Biochemist: The target is a DUF1488 domain-containing protein from Variovorax: MEYDRDSTRLSYHGWEIRSHLTSASFDGTVAAGAMLYFEEACQCHIISCRQFANAGDAIQAIETRASLWIDDRESHPRTSYVEPSLLS

The starting binder is a nanobody, numbered sequentially along its chain: QVQLQESGGGLVQAGGSLRLSCTTSGLTDSFEALSWFRQAPGEEREFVGAIRWDGGNTDYADSVKGRFTISRDNAKNTFYLQMNSLKTEDTAVYYCAALGREEGDPDVLLIYWGQGTQVTVSS

In silico complex, binder last:
């Protein structure tokens, strides 16, 4: 029987959000995390301790959190280069 | 914005040594540790060791304890993994990772990953 692991892949602005459940507590609540891939490399893994009554809500919440992380990263352009010719 | 870049991977014979570097940018005081992980083909990513941000204390997986050493150069935001007495079982892609919490959201742990550097140990 193929294992159906409450995990998803969601495309978002050129990223792939690979969500998964991280735990199942004794009382049946669950938490989730997401690995954020860009160009097939995992850039960040978000792990949340927030508990939900079901897997669907946990996955939806972590996808929303991942989307916000991606939006923030894409809104901050890299400024690591300084023009060397102006150092005098 | 947090960025990590590994370097120093390569081919080495069993019993040899290799030093990996992780160059970091964008790390803040909210980060708790910098860690090394490794992943062999077809396996899950495995913890190798970590160095704590606030005291430089280190911790290692049993499989590498006594052979691997993590150190930090704060002036250059560079972290090192010194690997001695290498075994063929150490063959993997090695990743550095920065662990911290997002400001204002204590329920969320962020793990930022480098892109990995290949280490191959031949017999």
């Amino acid at each position: 029987m193929e294992y159906d692991r409450d995990s998803t892949r969601l495309s978002y602005h050129g990223w792939e959000i690979r969500s998964h459940l991280t735990s199942a507590s004794f009382d049946g609540t669950v938490a989730a995390g997401a690995m954020l891939y860009f160009e097939e490399a995992c850039q960040c893994h978000i792990i949340s301790c927030r508990q939900f009554a079901n897997a669907g809500d946990a996955i939806q919440a972590i996808e929303t959190r991942a989307s916000l992380w991606i939006d923030d990263r894409e809104s901050h352009p890299r400024t690591s280069y300084v023009e060397p010719s102006l150092l005098s | 914005q947090v960025q990590l870049q590994e370097s120093g991977g390569g081919l080495v014979q069993a019993g040899g040594s290799l030093r990996l570097s992780c160059t970091t940018s964008g790390l803040t005081d909210s980060f708790e540790a910098l860690s090394w992980f490794r992943q062999a083909p077809g396996e899950e990513r495995e913890f190798v060791g970590a160095i704590r941000w606030d005291g430089g204390n280190t911790d290692y997986a049993d499989s590498v304890k006594g052979r691997f050493t993590i150190s930090r150069d704060n002036a250059k935001n560079t972290f090192y993994l010194q690997m001695n007495s290498l075994k063929t079982e150490d063959t993997a892609v090695y990743y550095c990772a920065a662990l911290g919490r997002e400001e204002g959201d204590p329920d969320v742990l962020l793990i930022y990953w480098g892109q990995g550097t290949q280490v191959t140990v031949s017999s």

Structural biologist: All the structures and outcomes here are computed predictions, untested by experiment.

Biochemist: The first round puts methionine in place of Asp107, in the binder's CDR3. Is binding stronger or weaker?

Structural biologist: Stronger, by prediction. Both residues make a backbone-to-backbone hydrogen bond with target Cys49, but methionine also packs against Cys49 and Arg50 in that loop. Its flexible, nonpolar side chain probably covers the patch better, although binder Trp113 loses contact with target Cys42. This variant becomes the reference, the design we build on and compare against.

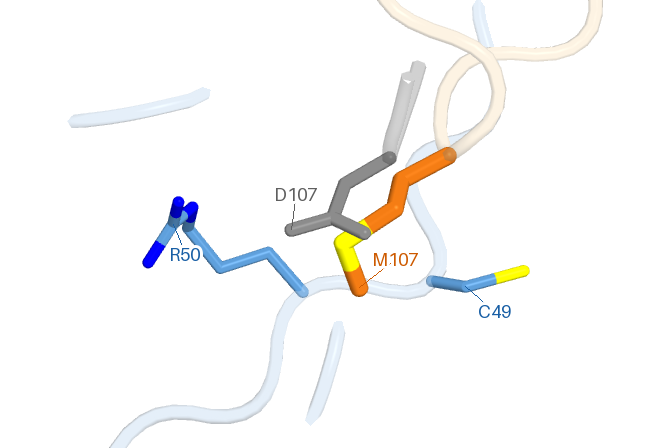
Methionine (orange) in place of Asp107 (gray), with target Cys49 and Arg50 in blue. Throughout, dashed lines are the polar contacts of just the one model drawn; the text follows the consensus of the predictions, so the two can differ.

Biochemist: Any binding benefit from leucine in place of Thr28, in CDR1, with asparagine in place of Leu109, in CDR3?

Structural biologist: None; the pair is a large predicted liability, and no reliable pose emerges. Thr28 has no steady target contact, whereas Leu109 pairs backbones with target Ile47 and packs against it. Losing that nonpolar contact is the likelier cause, though the two mutations aren't separated.

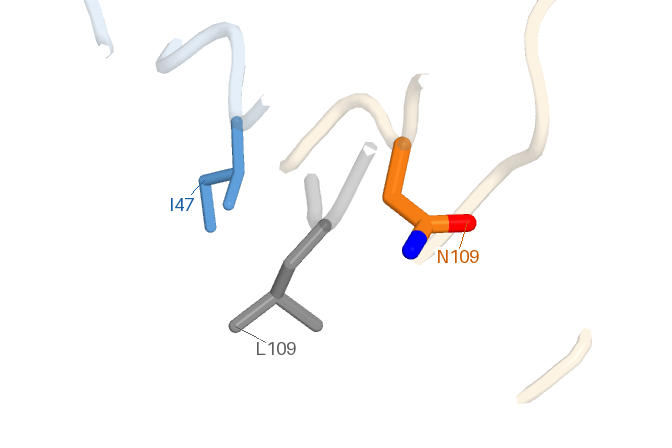
Asparagine in place of Leu109, beside target Ile47.

Biochemist: Could tryptophan in place of Val108 and glutamine in place of Leu110 cost the binder some grip?

Structural biologist: Yes, the predicted grip loosens greatly. In the reference, Val108 only grazes target residues Ile46 to Ser48, while Leu110 rests on Cys44 and Ile46 of the same strand. The variant can't be placed with confidence. Added bulk at 108, a polar amide on a nonpolar patch at 110, or both could be responsible.

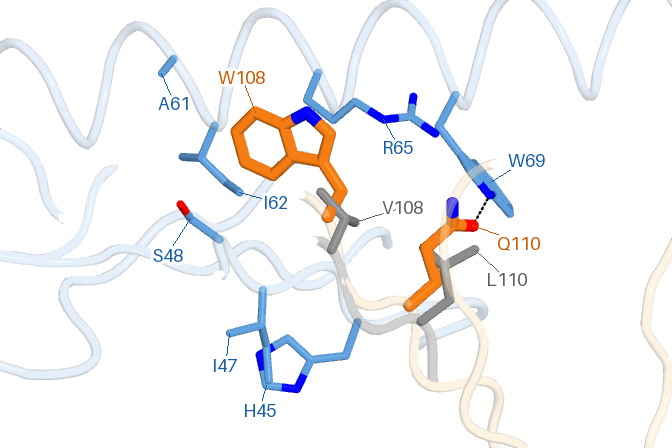
Tryptophan in place of Val108 and glutamine in place of Leu110, with target residues including Ile47, Ser48, Arg65 and Trp69.

Biochemist: With alanine in place of both Ile111 and Tyr112, does the nanobody bind more or less avidly?

Structural biologist: Far less avidly, the prediction suggests, and its pose is uncertain. Ile111 makes a backbone hydrogen bond to target His45, which alanine could in principle keep. Tyr112 lies against target Cys44 and Trp69 and hydrogen-bonds to the latter, so I suspect its loss matters more.

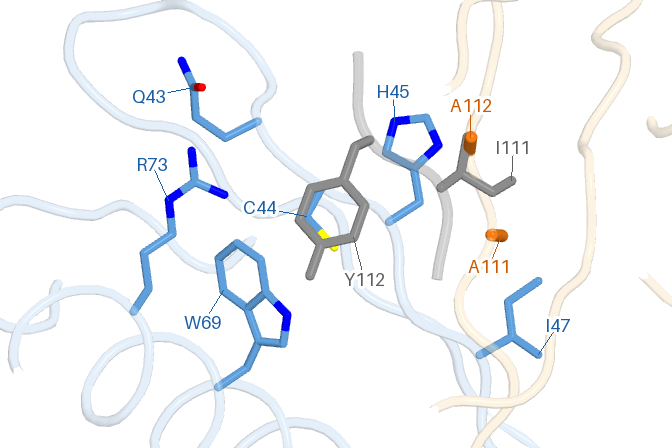
Alanine in place of Ile111 and Tyr112, near target Cys44, His45 and Trp69.

Biochemist: Take threonine in place of Glu103 with arginine in place of Tyr112. Would leaving that off a test panel mean missing a better binder?

Structural biologist: No, predicted binding declines sharply, with no dependable pose. Binder Glu103 has no lasting target contact to lose. Suspicion again falls on 112, where a flexible, charged arginine would be a poor substitute for an aromatic ring against target Trp69.

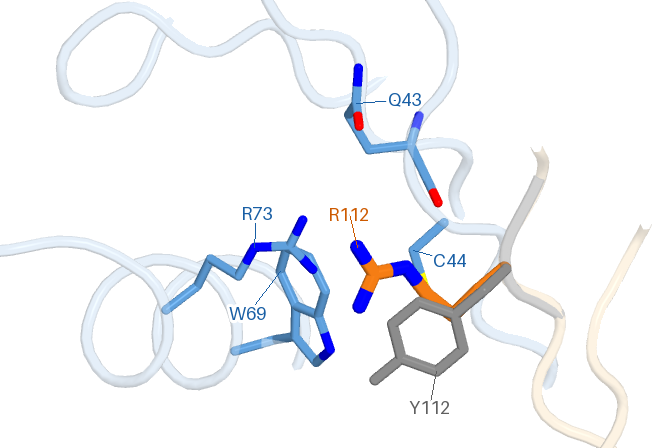
Arginine in place of Tyr112, laid onto the reference pose, with target Gln43, Cys44, Trp69 and Arg73.

Biochemist: Is binding lower or higher with leucine in place of Met107 and tyrosine in place of Leu110?

Structural biologist: Neither; it's computed to be essentially the same. Leucine reproduces methionine's contacts with target Cys49 and Arg50. Tyrosine keeps the packing on target Cys44 and Ile46 and reaches Trp69, while binder Val108 now meets target Arg65. Both sites seem to accept another sizeable hydrophobic side chain, but the added contacts bring no net gain. The reference stays.

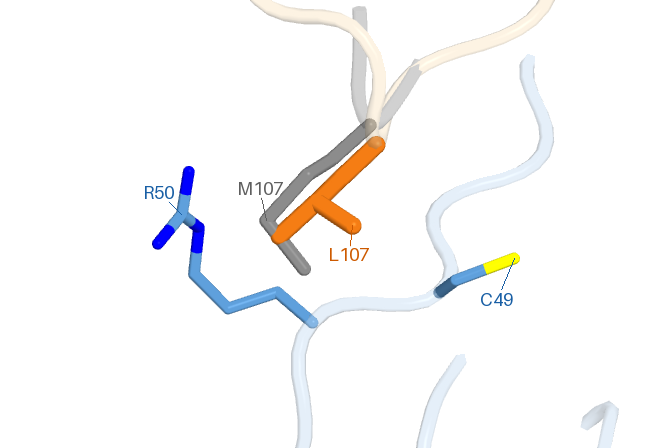
Leucine in place of Met107, beside target Cys49 and Arg50.

Biochemist: Pick the word for binding with threonine in place of both Val108 and Leu110: stronger or weaker?

Structural biologist: Weaker, by a wide predicted margin, and without a trustworthy pose. Threonine resembles valine in shape but is shorter and more polar than leucine. My guess is that it fails to cover target Cys44 and Ile46 from position 110, though the change at 108 may contribute.

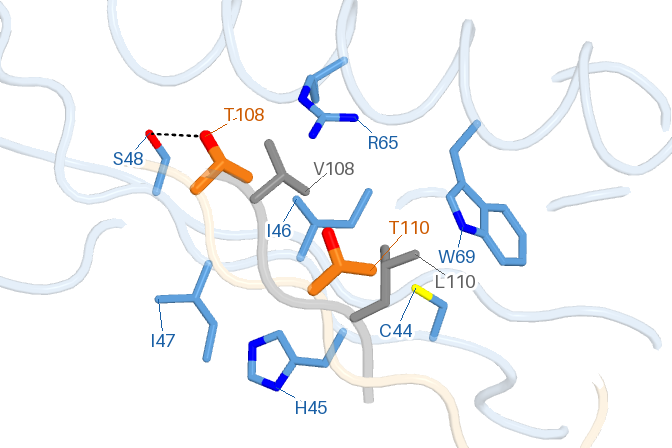
Threonine in place of Val108 and Leu110, with target residues including Cys44, Ile46 and Ser48.

Biochemist: Any benefit from serine in place of Asp29, in CDR1?

Structural biologist: No benefit and no harm is predicted. The pose shifts, but neither residue holds a steady contact with the target, so the charge here appears dispensable. The reference keeps Asp29.

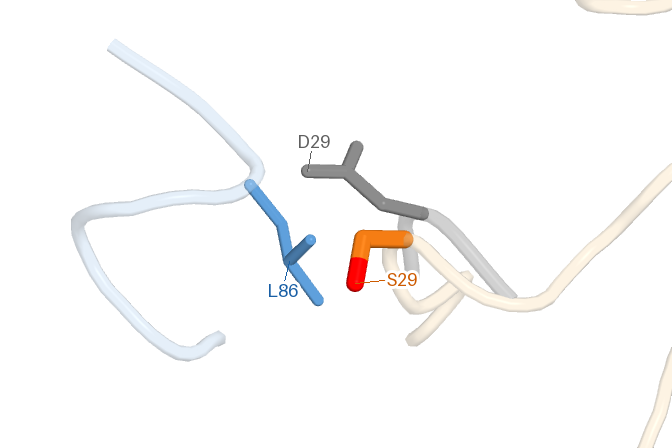
Serine in place of Asp29, with the old binder laid onto the new pose and target Leu86 drawn.

Biochemist: Could phenylalanine in place of Tyr112 cost the binder some of its grip?

Structural biologist: Yes, the modelled grip loosens drastically, and no convincing pose remains. This mutation removes only the hydroxyl. Phenylalanine could still offer a ring to target Cys44 and Trp69, so I infer that tyrosine's hydrogen bond to Trp69 is important.

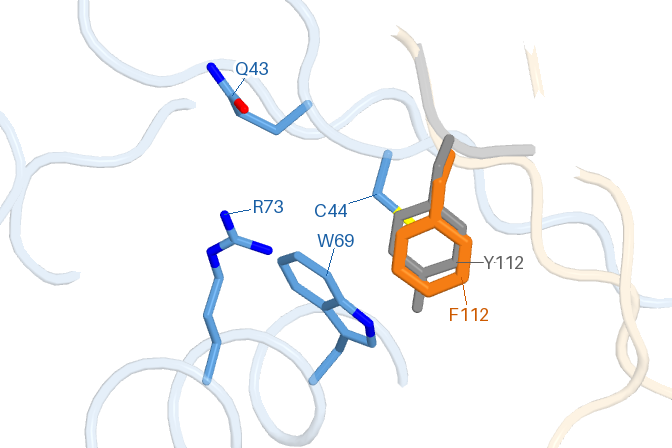
Phenylalanine in place of Tyr112, with target Gln43, Cys44, Trp69 and Arg73.

Biochemist: With aspartate in place of Glu102 and asparagine in place of Val108, does it bind more or less avidly?

Structural biologist: More avidly, as modelled. The shorter acid at 102 preserves the salt bridge to Arg65, on a target helix. Where valine merely brushes the target strand, asparagine packs against Ile46 and Ser48 and hydrogen-bonds to Ser48. That plausibly explains the gain, but neither mutation is tested alone. Both join Met107 in the reference.

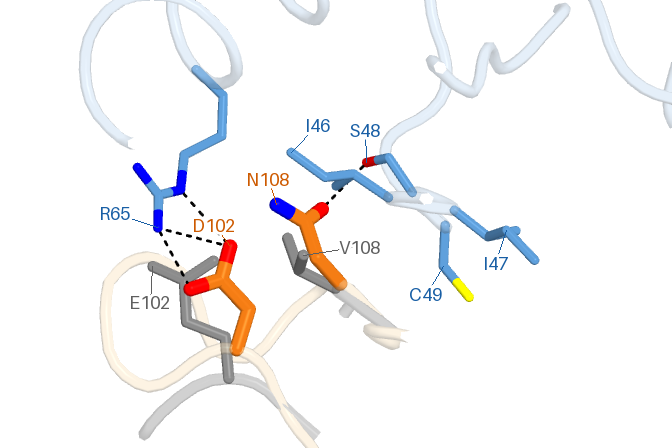
Aspartate in place of Glu102 and asparagine in place of Val108, near target Ile46, Ser48 and Arg65.

Biochemist: If I skip threonine in place of Asp102, do I miss a better binder?

Structural biologist: No, binding is expected to fall steeply, and the pose becomes unreliable. Neutral threonine can't form the salt bridge to target Arg65 that both glutamate and aspartate make, which suggests the negative charge is what counts here.

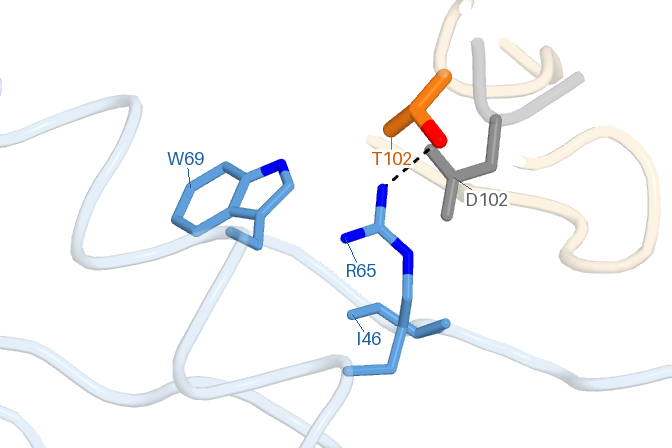
Threonine in place of Asp102, with target Ile46, Arg65 and Trp69.

Biochemist: Is binding lower or higher with aspartate in place of Asn108?

Structural biologist: Much lower, by prediction. Aspartate retains the contact with target Ile46 and the hydrogen bond to Ser48, loses the packing against Ser48, and gains a salt bridge to Arg65. Those contacts don't explain so large a drop. Perhaps stripping water from a second acid near Arg65 costs more than the bridge returns.

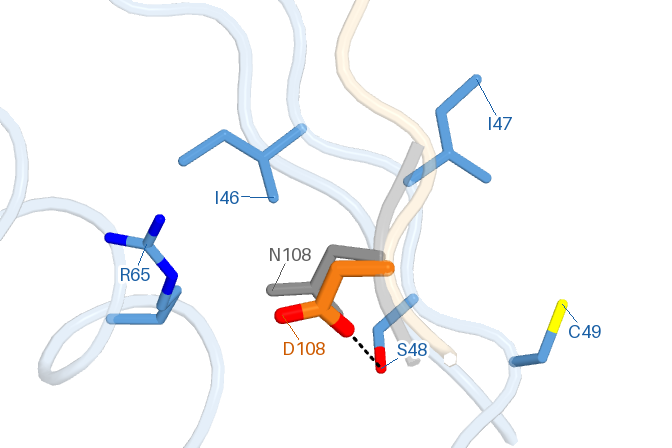
Aspartate in place of Asn108, near target Ile46, Ser48 and Arg65.

Biochemist: Stronger or weaker with tryptophan in place of Leu109 and leucine in place of Ile111?

Structural biologist: Stronger in the prediction, so both enter the reference. The two positions keep their backbone hydrogen bonds to target Ile47 and His45, respectively. The new contacts lie elsewhere: binder Val2 makes a backbone hydrogen bond to target Arg73, and binder Leu110 reaches target Trp69. The pair may act indirectly, by adjusting how the nanobody sits.

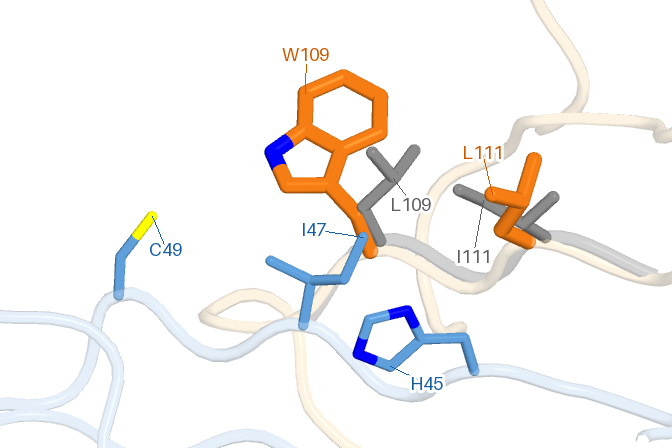
Tryptophan in place of Leu109 and leucine in place of Ile111, with target His45, Ile47 and Cys49.

Biochemist: Does binding benefit in the round with alanine in place of Met107 and methionine in place of Leu111?

Structural biologist: No, that's a predicted liability. Both backbone hydrogen bonds survive, and alanine still touches target Arg50, but the packing against target Cys49 disappears. This fits a preference for a longer side chain at 107, although Met111 may share the blame.

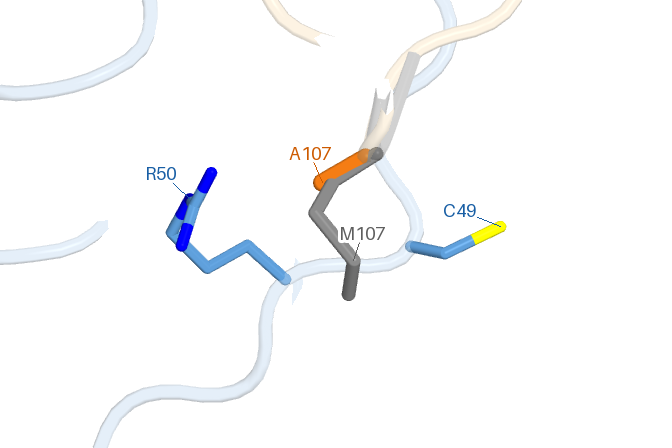
Alanine in place of Met107, beside target Cys49 and Arg50.

Biochemist: Could the grip suffer with phenylalanine in place of Asn108, leucine in place of Trp109 and tyrosine in place of Leu111?

Structural biologist: Yes, it's computed to loosen severely, leaving no credible pose. Leucine at 109 is tolerated in earlier designs, which points toward the new rings. Phenylalanine can't supply asparagine's side-chain hydrogen bonding at target Ser48, and tyrosine might crowd the pairing with target His45, but their effects can't be separated.

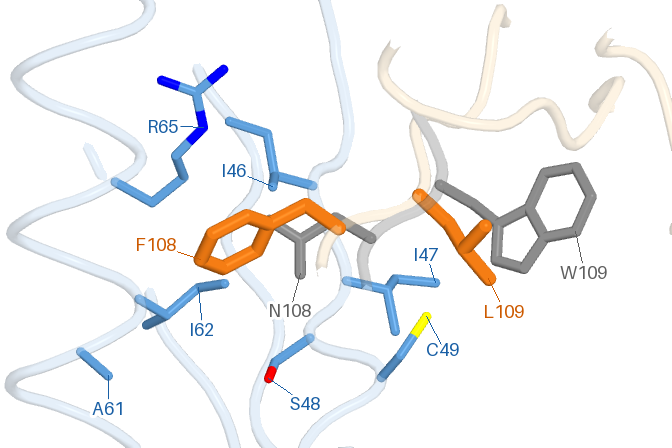
Phenylalanine in place of Asn108 and leucine in place of Trp109, near target Ile46, Ile47, Ser48 and Arg65.

Biochemist: With serine in place of both Asp29 and Ala33, plus isoleucine in place of Gly104, does it bind more or less avidly?

Structural biologist: More avidly, the prediction indicates, and all three carry forward. Neither CDR1 position engages the target steadily, before or after. In CDR3, glycine hardly reaches target Arg65, whereas isoleucine packs against it, perhaps along the arginine's nonpolar stem. Binder Leu110 meanwhile loses contact with target Trp69. Ile104 is the likeliest contributor, but it isn't tested alone.

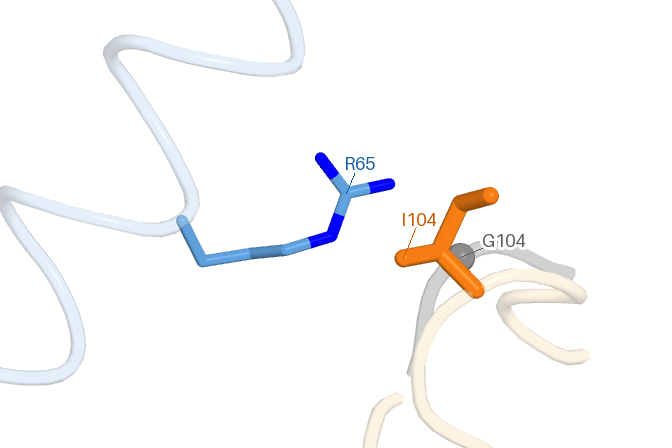
Isoleucine in place of Gly104, beside target Arg65.

Biochemist: Would passing over valine in place of Asp102 with serine in place of Tyr112 mean missing a better binder?

Structural biologist: No, predicted binding is far poorer, with no well-defined pose. Valine has no charge to offer target Arg65, and serine has no ring to lay against target Cys44 and Trp69. Given the earlier single mutations at these positions, either loss might suffice.

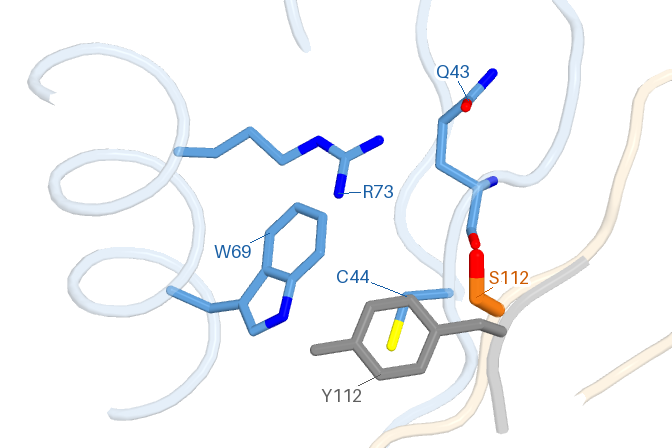
Serine in place of Tyr112, laid onto the reference pose, with target Gln43, Cys44, Trp69 and Arg73.

Biochemist: Which design comes out best overall?

Structural biologist: The one carrying Ser29, Ser33, Asp102, Ile104, Met107, Asn108, Trp109 and Leu111. It has a confidently modelled interface and is predicted to bind far better than the starting nanobody: QVQLQESGGGLVQAGGSLRLSCTTSGLTSSFESLSWFRQAPGEEREFVGAIRWDGGNTDYADSVKGRFTISRDNAKNTFYLQMNSLKTEDTAVYYCAALGRDEIDPMNWLLYWGQGTQVTVSS

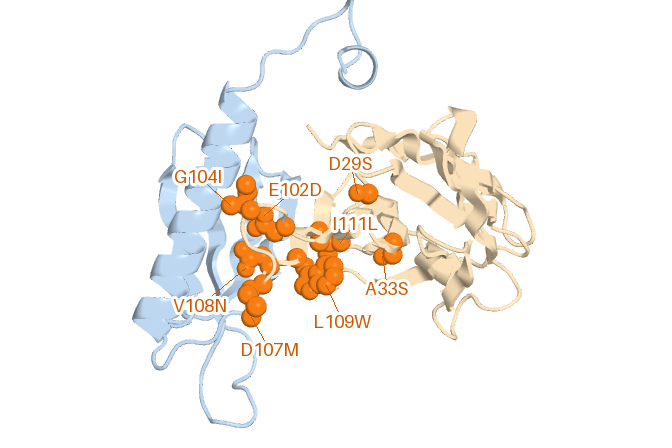
The final complex, with the target pale blue, the binder pale orange and side chains that differ from the start as orange spheres.

Biochemist: So what does this target want from a binder?

Structural biologist: The predictions favor a CDR3 that runs alongside the target's strand. Binder residues 107, 109, 111 and framework Trp113 pair backbones with target Cys49, Ile47, His45 and Gln43, respectively. Along that stretch they favor methionine or leucine at 107, neutral asparagine at 108, leucine or tyrosine at 110, and hydrophobic residues at 109 and 111, where tryptophan and leucine do best as a pair.

The clearest preferences are an acid at 102 for target Arg65 and tyrosine, hydroxyl included, at 112 for target Trp69. Isoleucine at 104 may add useful packing. Binder Gln1 and Val2 also engage target Arg73, and binder Asp105 forms a salt bridge with target Arg50, though no round probes those positions.

The predictions argue against neutralizing 102, replacing Tyr112 or putting aspartate at 108. Less certainly, because these mutations come in combinations, they disfavor alanine at 107, aromatic bulk at 108, asparagine at 109, and glutamine or threonine at 110.